Target, UPF0102 protein FQY83_16625 from Bacteria: MRSRGAGVEAAAREHLLGAGLRMLAANAAARFGELDLVMLDDDTVVFVEVRYRRSARFGGGAASVDAGKRRRLVLAAQQFLAMHREHRDAPCRFDVVDASGDPAAPQLRWIRDAFRADDA

Starting design, a 67-residue minibinder: QPIRAETAEELLRLQKEFVARPSSEETFETLFRYGVAIADREEAKGNQEAVDEIEEGMLLAYKAKNR

This is the structural model for those sequences.
């Protein structure tokens, strides 16, 4: 795994913070995998998957998060909510941030509601 | 009546019941906690089939709760 992920994830985090979201957690490990970023948009808990590609030519969005990955993200999100009771009843959504180009200064594409929990 | 599950078989049965008749958020959360704990134990024993079944049951229970 090419982890320019730390720099790319930091860029994604700053982008979302600049858009007014608050950070609840980063790299939250769970039995089902890792949640890259967990943010708060008003009362909504936003689970953000950060992806990097050197080329911005194609891809992105819900179609590129395969069904197995979506299922594990849903379960990881549920574990997060169970462990953080203050957010247990909050609405939630799953976003994707596609990062491309130079990993030190990536181009970012924020895809809100990239997939629904029901799609898993 | 508090639900209890000690074995993978007990948990799978309870998950199936919840999927068929979702009851409460509290019950869902309890089953979820048992799912994590029992899956961890089965994985430590190398019983991946049980792990896979438990995790599938956890997902189905979540979907049933939200329908």
């Amino acid at each position: 795994m090419r982890s320019r992920g730390a720099g790319v994830e930091a860029a994604a985090r700053e982008h979302l913070l600049g858009a007014g979201l608050r950070m609840l957690a980063a790299n939250a490990a769970a039995r089902f995998g890792e949640l890259d970023l967990v943010m708060l948009d008003d009362d909504t808990v936003v689970f953000v998957e950060v992806r990097y590609r050197r080329s911005a030519r194609f891809g992105g969005g819900a179609a590129s998060v395969d069904a197995g990955k979506r299922r594990r993200l849903v379960l990881a999100a549920q574990q997060f909510l169970a462990m953080h009771r203050e957010h247990r009843d909050a609405p939630c959504r799953f976003d994707v941030v596609d990062a491309s180009g130079d990993p030190a200064a990536p181009q970012l594409r924020w895809i809100r509601d990239a997939f629904r929990a029901d799609d898993a | 009546q508090p639900i209890r599950a000690e074995t993978a078989e007990e948990l799978l049965r309870l998950q199936k019941e919840f999927v068929a008749r979702p009851s409460s958020e509290e019950t869902f959360e309890t089953l979820f906690r048992y799912g994590v704990a029992i899956a961890d134990r089965e994985e430590a024993k190398g019983n991946q089939e049980a792990v896979d079944e438990i995790e599938e049951g956890m997902l189905l229970a979540y979907k049933a709760k939200n329908r």

The site on the target comprised a loop bearing R31 and F32, a helical face carrying R71, V74, L75, Q78, Q79, L81 and A82, a following loop with R88 and D89, and the C-terminal residues A117 to A120. The binder met this surface with its second and third helices. In the starting design, binder D40, E43 and E55 formed salt bridges with target R31, and binder V36 and M58 lay against target F32. Along the target helix, the binder's own F32 touched Q78 and Q79, while binder L59 rested on R71, V74 and L75.

All structures and effects on binding described here were computed by a prediction model and were not measured in the laboratory. Substitutions always refer to the binder, and each design was compared with the parent sequence, meaning the best design up to that point.

Design 1 combined F32I and R33L and was predicted to strengthen binding greatly. In helix 2, the new isoleucine kept the phenylalanine's contacts with target Q78 and Q79 but no longer reached target F32. The leucine packed against target A82, which the arginine had only grazed. A nonpolar side chain plausibly suited that alanine's methyl group better, although the two substitutions were not tested separately. This design became the parent sequence.

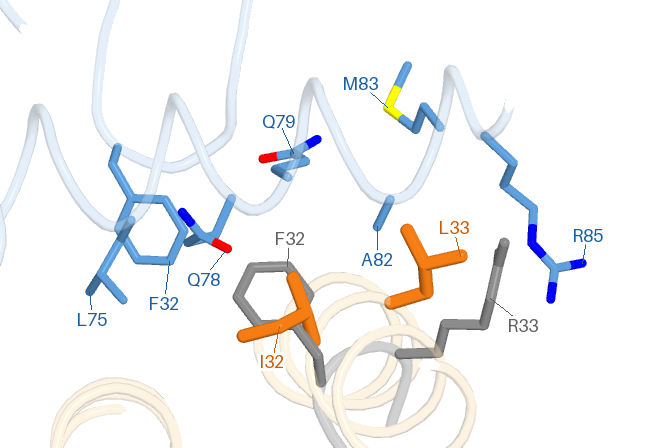
F32I and R33L near target F32, Q78, Q79 and A82, with old side chains in gray, new ones in orange and target residues in blue. Throughout, dashed lines are the polar contacts of just the one model drawn; a bond that most other predictions lack is treated as absent in the text.

Design 2 introduced E29F, which gave a large gain in predicted binding. The helix 2 glutamate had touched target A82 and formed salt bridges with target R85 and R88. Phenylalanine gave up those charge pairs and settled against target L81, A82 and R88, suggesting that covering this partly nonpolar patch was worth more than pairing with its arginines. E29F was carried forward.

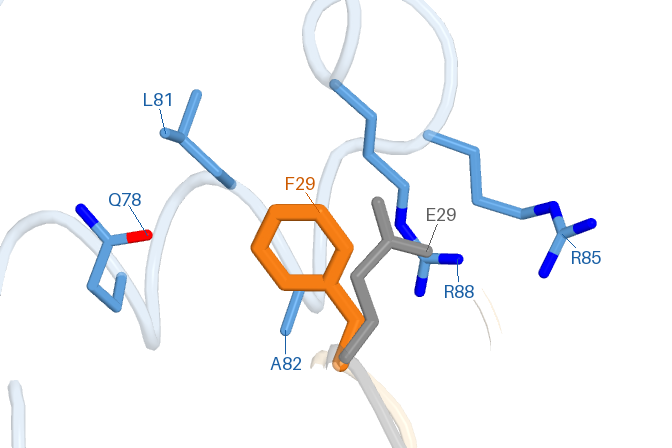
E29F beside target L81, A82, R85 and R88.

Design 3, with V36H and Y62L, was predicted to weaken binding. Histidine kept the valine's contact with target Q79 and added packing and a backbone hydrogen bond at target L75. In helix 3, the tyrosine had touched target V74, Q78 and A117, whereas leucine reached only Q78. Partly burying a polar ring may have cost more than the hydrogen bond returned, but neither substitution was isolated. The parent sequence was retained.

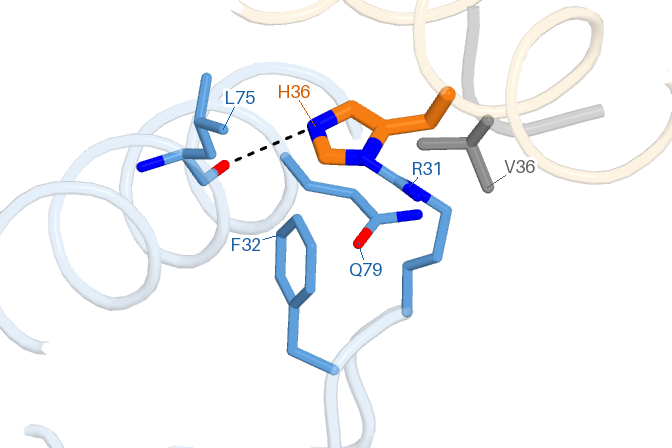
V36H with target R31, F32, L75 and Q79.

In design 4, the single substitution I32A weakened predicted binding and was not kept. Isoleucine had lain across target Q78, Q79 and A82, while alanine only brushed Q78 and A82. A few contacts appeared elsewhere, but a lone methyl group was probably too small to fill the space between binder helix 2 and the target helix.

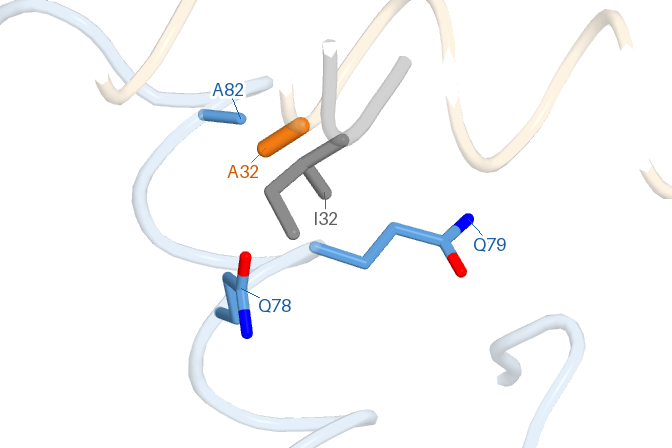
I32A facing target Q78, Q79 and A82.

Design 5 paired V36N with Y62I, and much weaker binding was predicted. Asparagine touched target Q79 as valine had, and isoleucine preserved the tyrosine's contacts with target V74 and Q78 while losing A117. These modest changes did not explain the size of the effect, although a polar amide may have been costly to bury at binder position 36. Neither substitution was adopted.

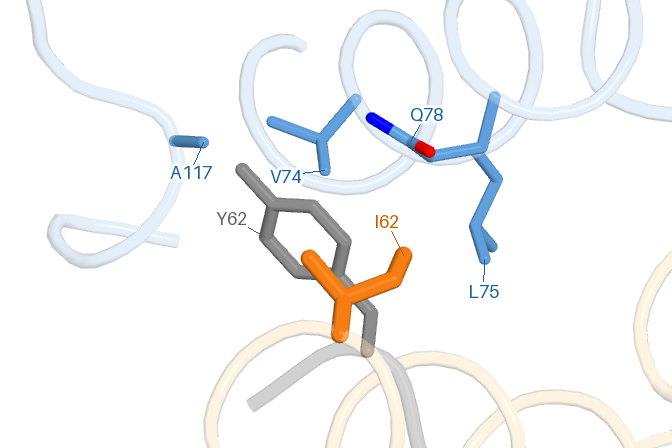
Y62I near target V74, L75, Q78 and A117.

Design 6 carried E25T and Y62G, which together were predicted to strengthen binding. The helix 2 glutamate had sat close to the like charge of target D89, and threonine removed that pairing while packing against target R88. Glycine shed nearly all of the tyrosine's contacts, but binder M58 gained packing with target L75 and a backbone hydrogen bond to target Q78. Relief of repulsion, a closer fit of helix 3, or both may have contributed. Both substitutions entered the parent sequence.

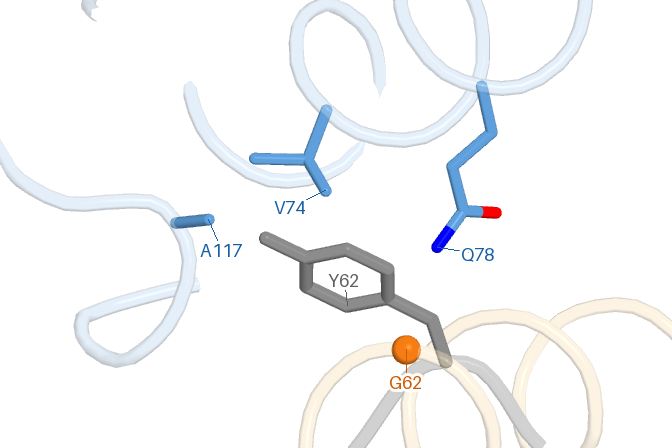
Y62G with target V74, Q78 and A117.

For design 7, containing T25H and F29I, the model predicted weaker binding. In place of the threonine's packing against target R88, histidine formed hydrogen bonds with that residue's backbone and with target D89. Isoleucine still touched target A82 and R88 but lacked the phenylalanine's contact with target L81. The added polar contacts may not have made up for the missing ring, and the parent sequence stayed as it was.

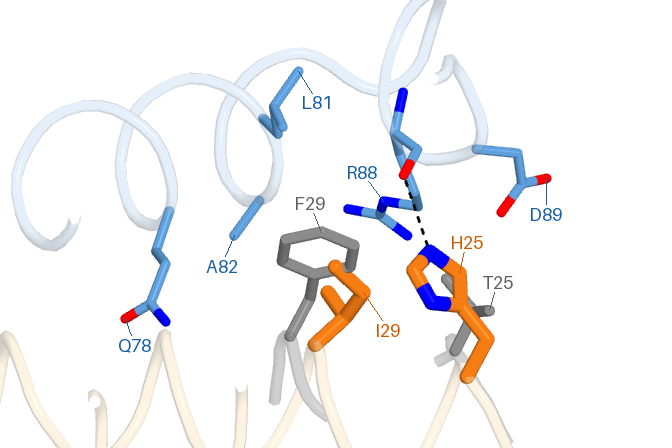
T25H and F29I beside target L81, A82, R88 and D89.

Design 8 introduced F29Q and V36I and was predicted to weaken binding. Glutamine retained contact with target A82 and R88 but not L81. The valine at binder position 36 had touched target R31, F32 and Q79, whereas the larger isoleucine met only Q79. Either loss of packing could have been responsible, and the pair was discarded.

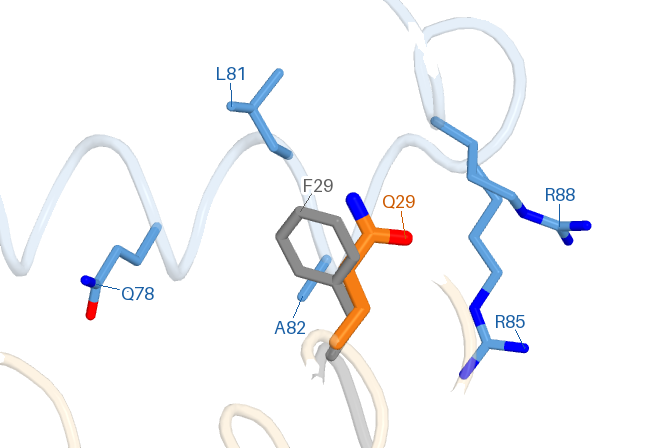
F29Q near target L81, A82 and R88.

In design 9, I3N and F29Y left predicted binding about the same. Binder position 3 lay in a loop and made no lasting contact with the target as either residue. Tyrosine reproduced the phenylalanine's packing against target L81, A82 and R88 and also touched Q78, consistent with either aromatic ring serving this patch. The parent sequence was unchanged.

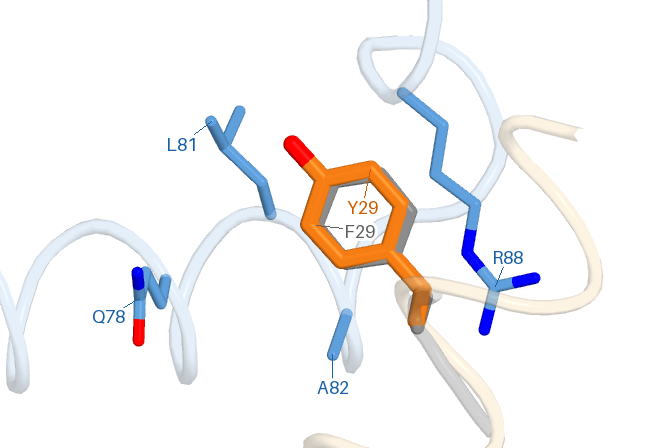
F29Y with target Q78, L81, A82 and R88.

Design 10 combined Q1D with F29Y, with no appreciable change in predicted binding. Neither glutamine nor aspartate at the binder's N terminus engaged the target steadily, so the added charge had no evident partner. Tyrosine again added target Q78 to the ring's existing contacts without apparent benefit. Neither substitution was carried forward.

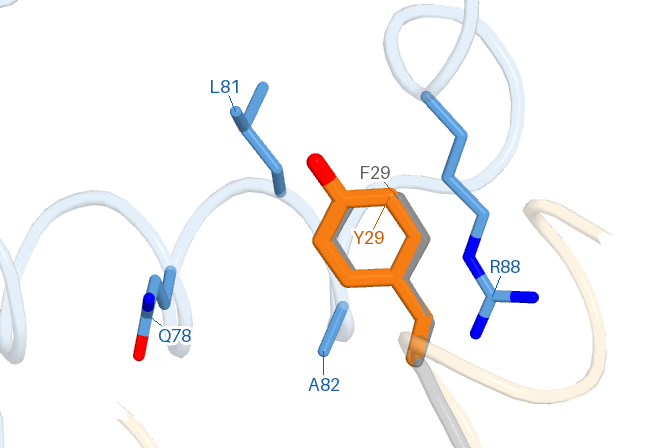
F29Y alongside target Q78, L81, A82 and R88.

Design 11, bearing D52S and M58W in helix 3, was predicted to weaken binding markedly and was set aside. Binder position 52 had no steady contact before or after. Tryptophan kept the methionine's packing against target F32 and L75 and extended it to Q78 and Q79. However, binder E55 lost its salt bridge with target R31, and binder T25 and I32 parted from target R88 and Q78, respectively. The bulky indole may have made room for itself at the expense of these interactions.

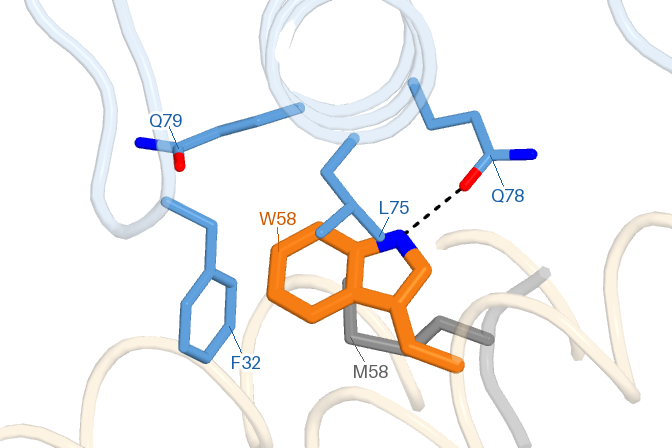
M58W among target F32, L75, Q78 and Q79.

With F29N and E55Q, design 12 had weaker predicted binding than the parent sequence, which was retained. Of the phenylalanine's target partners, asparagine reached only A82. Glutamine lay against target F32 and L75 just as glutamate had, but its neutral amide could not form the salt bridge with target R31. The loss could therefore have reflected reduced packing, the missing charge pair, or both.

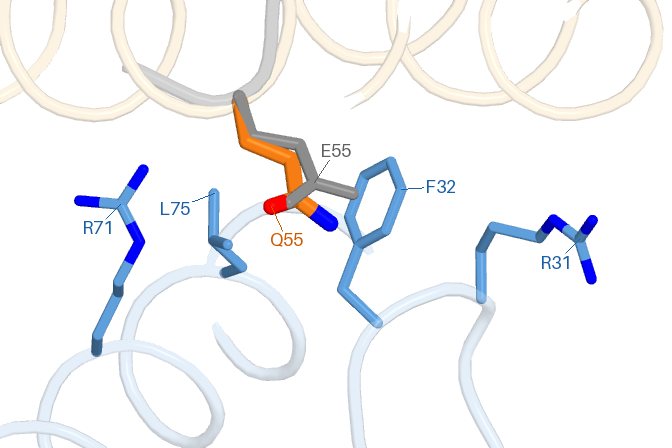
E55Q near target R31, F32, R71 and L75.

Design 13 contained A39Q alone, and predicted binding weakened sharply. The helix 2 alanine had sat directly against target R31, the arginine engaged by binder D40, E43 and E55. With glutamine, the model could not place the binder reliably, so no new contacts could be assigned. The longer side chain probably did not fit beside the arginine, and alanine was kept.

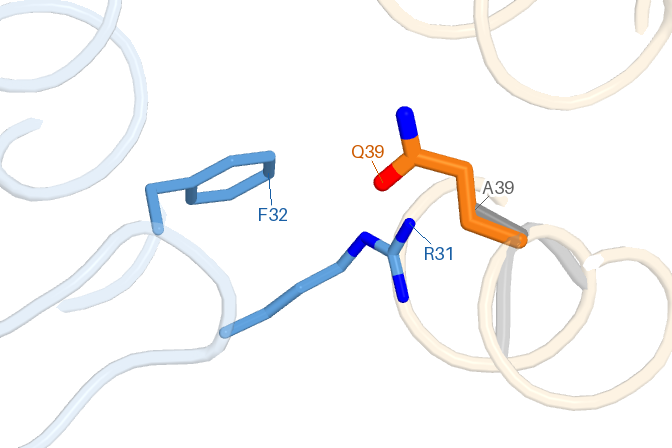
A39Q superimposed on the parent sequence's pose, with target R31 and F32.

In design 14, D40L and E55D were predicted to weaken binding greatly. Both original residues had formed salt bridges with target R31, and the glutamate had also rested on target F32 and L75. No dependable arrangement of the complex emerged. Leucine removed one charge and aspartate shortened the reach of the other, which may have undermined the acidic cluster around the arginine. The design was dropped.

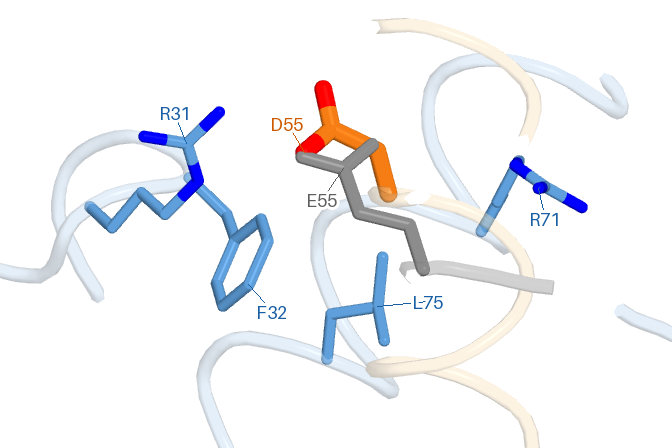
E55D overlaid on the parent sequence's pose, near target R31, F32, R71 and L75.

Design 15 changed adjacent residues through E55R and E56F, and its predicted binding was far weaker. The two glutamates had paired with target R31 and R71, respectively. The variant's position on the target was uncertain, but removing both acids and adding a positive charge near those arginines would be expected to turn attraction into repulsion. Both glutamates remained in the parent sequence.

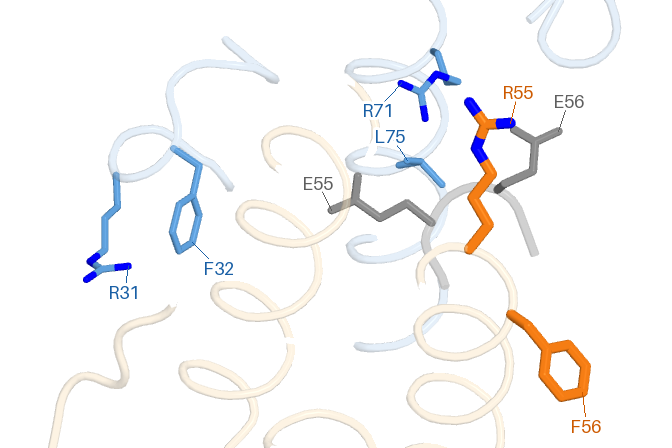
E55R and E56F with target R31, F32, R71 and L75.

Design 16 introduced L59P, which caused a large loss of predicted binding and was rejected. Leucine had nestled against target R71, V74 and L75, whereas proline made no persistent contact. The binder shifted, and the losses included the salt bridge from binder E55 to target R31. Because proline lacks the backbone amide hydrogen used in helical hydrogen bonding, it may have distorted helix 3 as well as removing a nonpolar anchor.

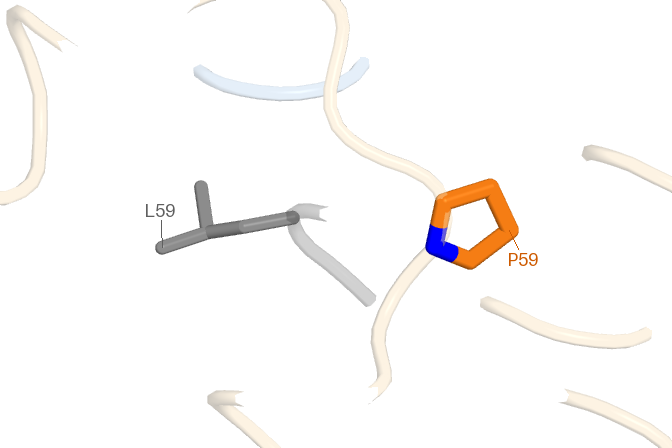
L59P, with the parent binder superimposed on the variant's pose and no target residue near enough to be drawn.

Design 17 carried F29Y by itself and was predicted to bind about as well as the parent sequence. Both rings contacted target L81, A82 and R88. In agreement with designs 9 and 10, the hydroxyl group appeared to be tolerated without adding anything useful, and phenylalanine was retained.

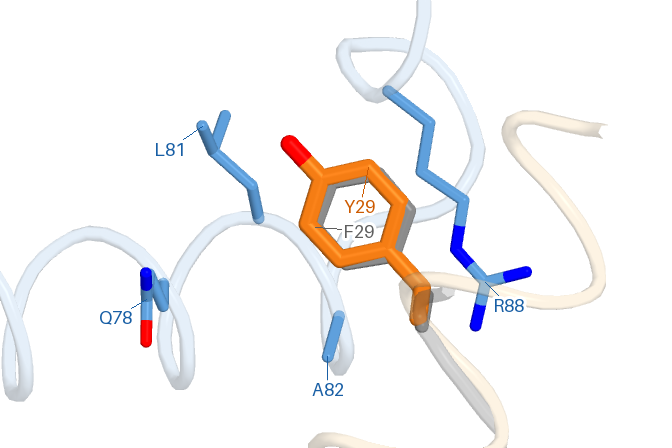
F29Y beside target Q78, L81, A82 and R88.

For M58G in design 18, the model predicted much weaker binding. Methionine had packed against target F32 and L75 and made a backbone hydrogen bond to target Q78, while the glycine variant could not be positioned with confidence. Removing the side chain probably left that nonpolar surface uncovered and may also have loosened helix 3. The substitution was not kept.

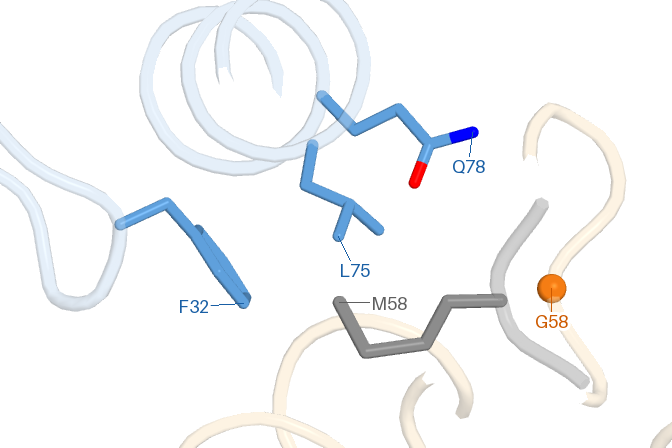
M58G overlaid on the parent sequence's pose, with target F32, L75 and Q78.

Design 19 combined I32Q and L59N and was predicted to weaken binding severely. The binder adopted a different orientation. Glutamine touched target L75 and hydrogen-bonded to Q78, replacing the isoleucine's packing against Q78 and A82. Asparagine left the leucine's site on target R71, V74 and L75 and only grazed target D119. Polar amides seemed poor replacements for these nonpolar side chains, although their separate effects were not resolved.

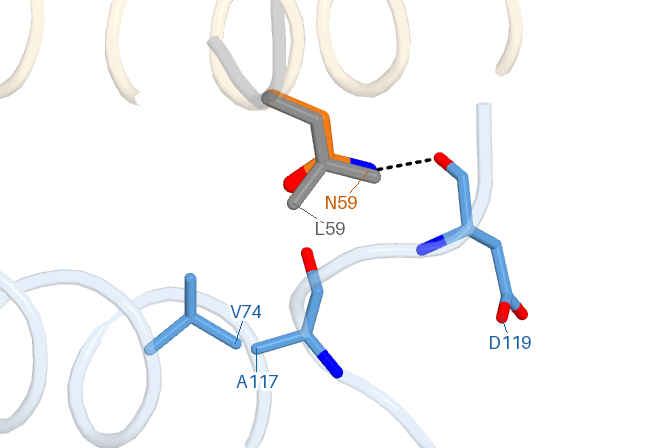
L59N near target V74, A117 and D119, with the parent binder superimposed on the variant's pose.

The best design overall was design 6, which carried E25T, E29F, F32I, R33L and Y62G. Its interface was modelled with confidence, and it was predicted to bind far more strongly than the starting design.

Final sequence: QPIRAETAEELLRLQKEFVARPSSTETFFTLILYGVAIADREEAKGNQEAVDEIEEGMLLAGKAKNR

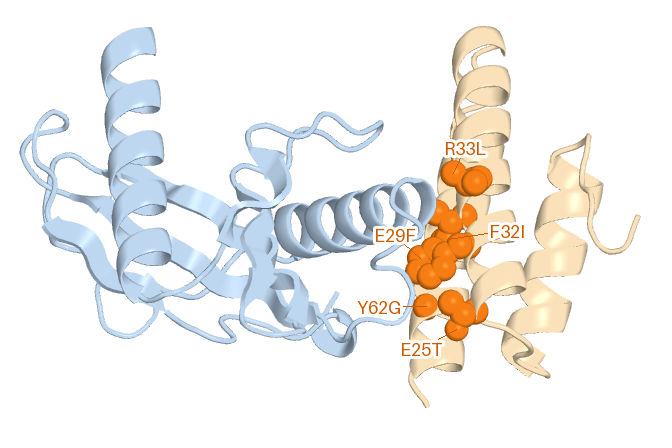
The whole final complex, with the target in pale blue, the binder in pale orange and side chains that differ from the starting design as orange spheres.

Taken together, the predictions favored a binder that laid nonpolar side chains along the target helix and acidic ones around target R31. On binder helix 2, they favored phenylalanine or tyrosine at position 29 to cover target L81, A82 and R88, with isoleucine at 32 and leucine at 33 meeting target A82. Valine at binder position 36 was never bettered, though its replacements were tested only in pairs, and position 39 appeared to need a residue as small as alanine. On helix 3, binder M58 and L59 covered target F32, R71, V74 and L75. Binder D40, E43 and E55 paired with target R31, and binder E56 with target R71. A neutral threonine at binder position 25 was favored jointly with glycine at 62, so a large side chain at 62 was not required.

The predictions disfavored shrinking binder position 32 to alanine, enlarging 39 to glutamine, removing the side chain at 58 and placing proline at 59. Designs with a nonaromatic residue at 29, tryptophan at 58, polar amides at 32 and 59, or altered acids at 40, 55 and 56 also had weaker predicted binding, although most of that evidence came from paired substitutions.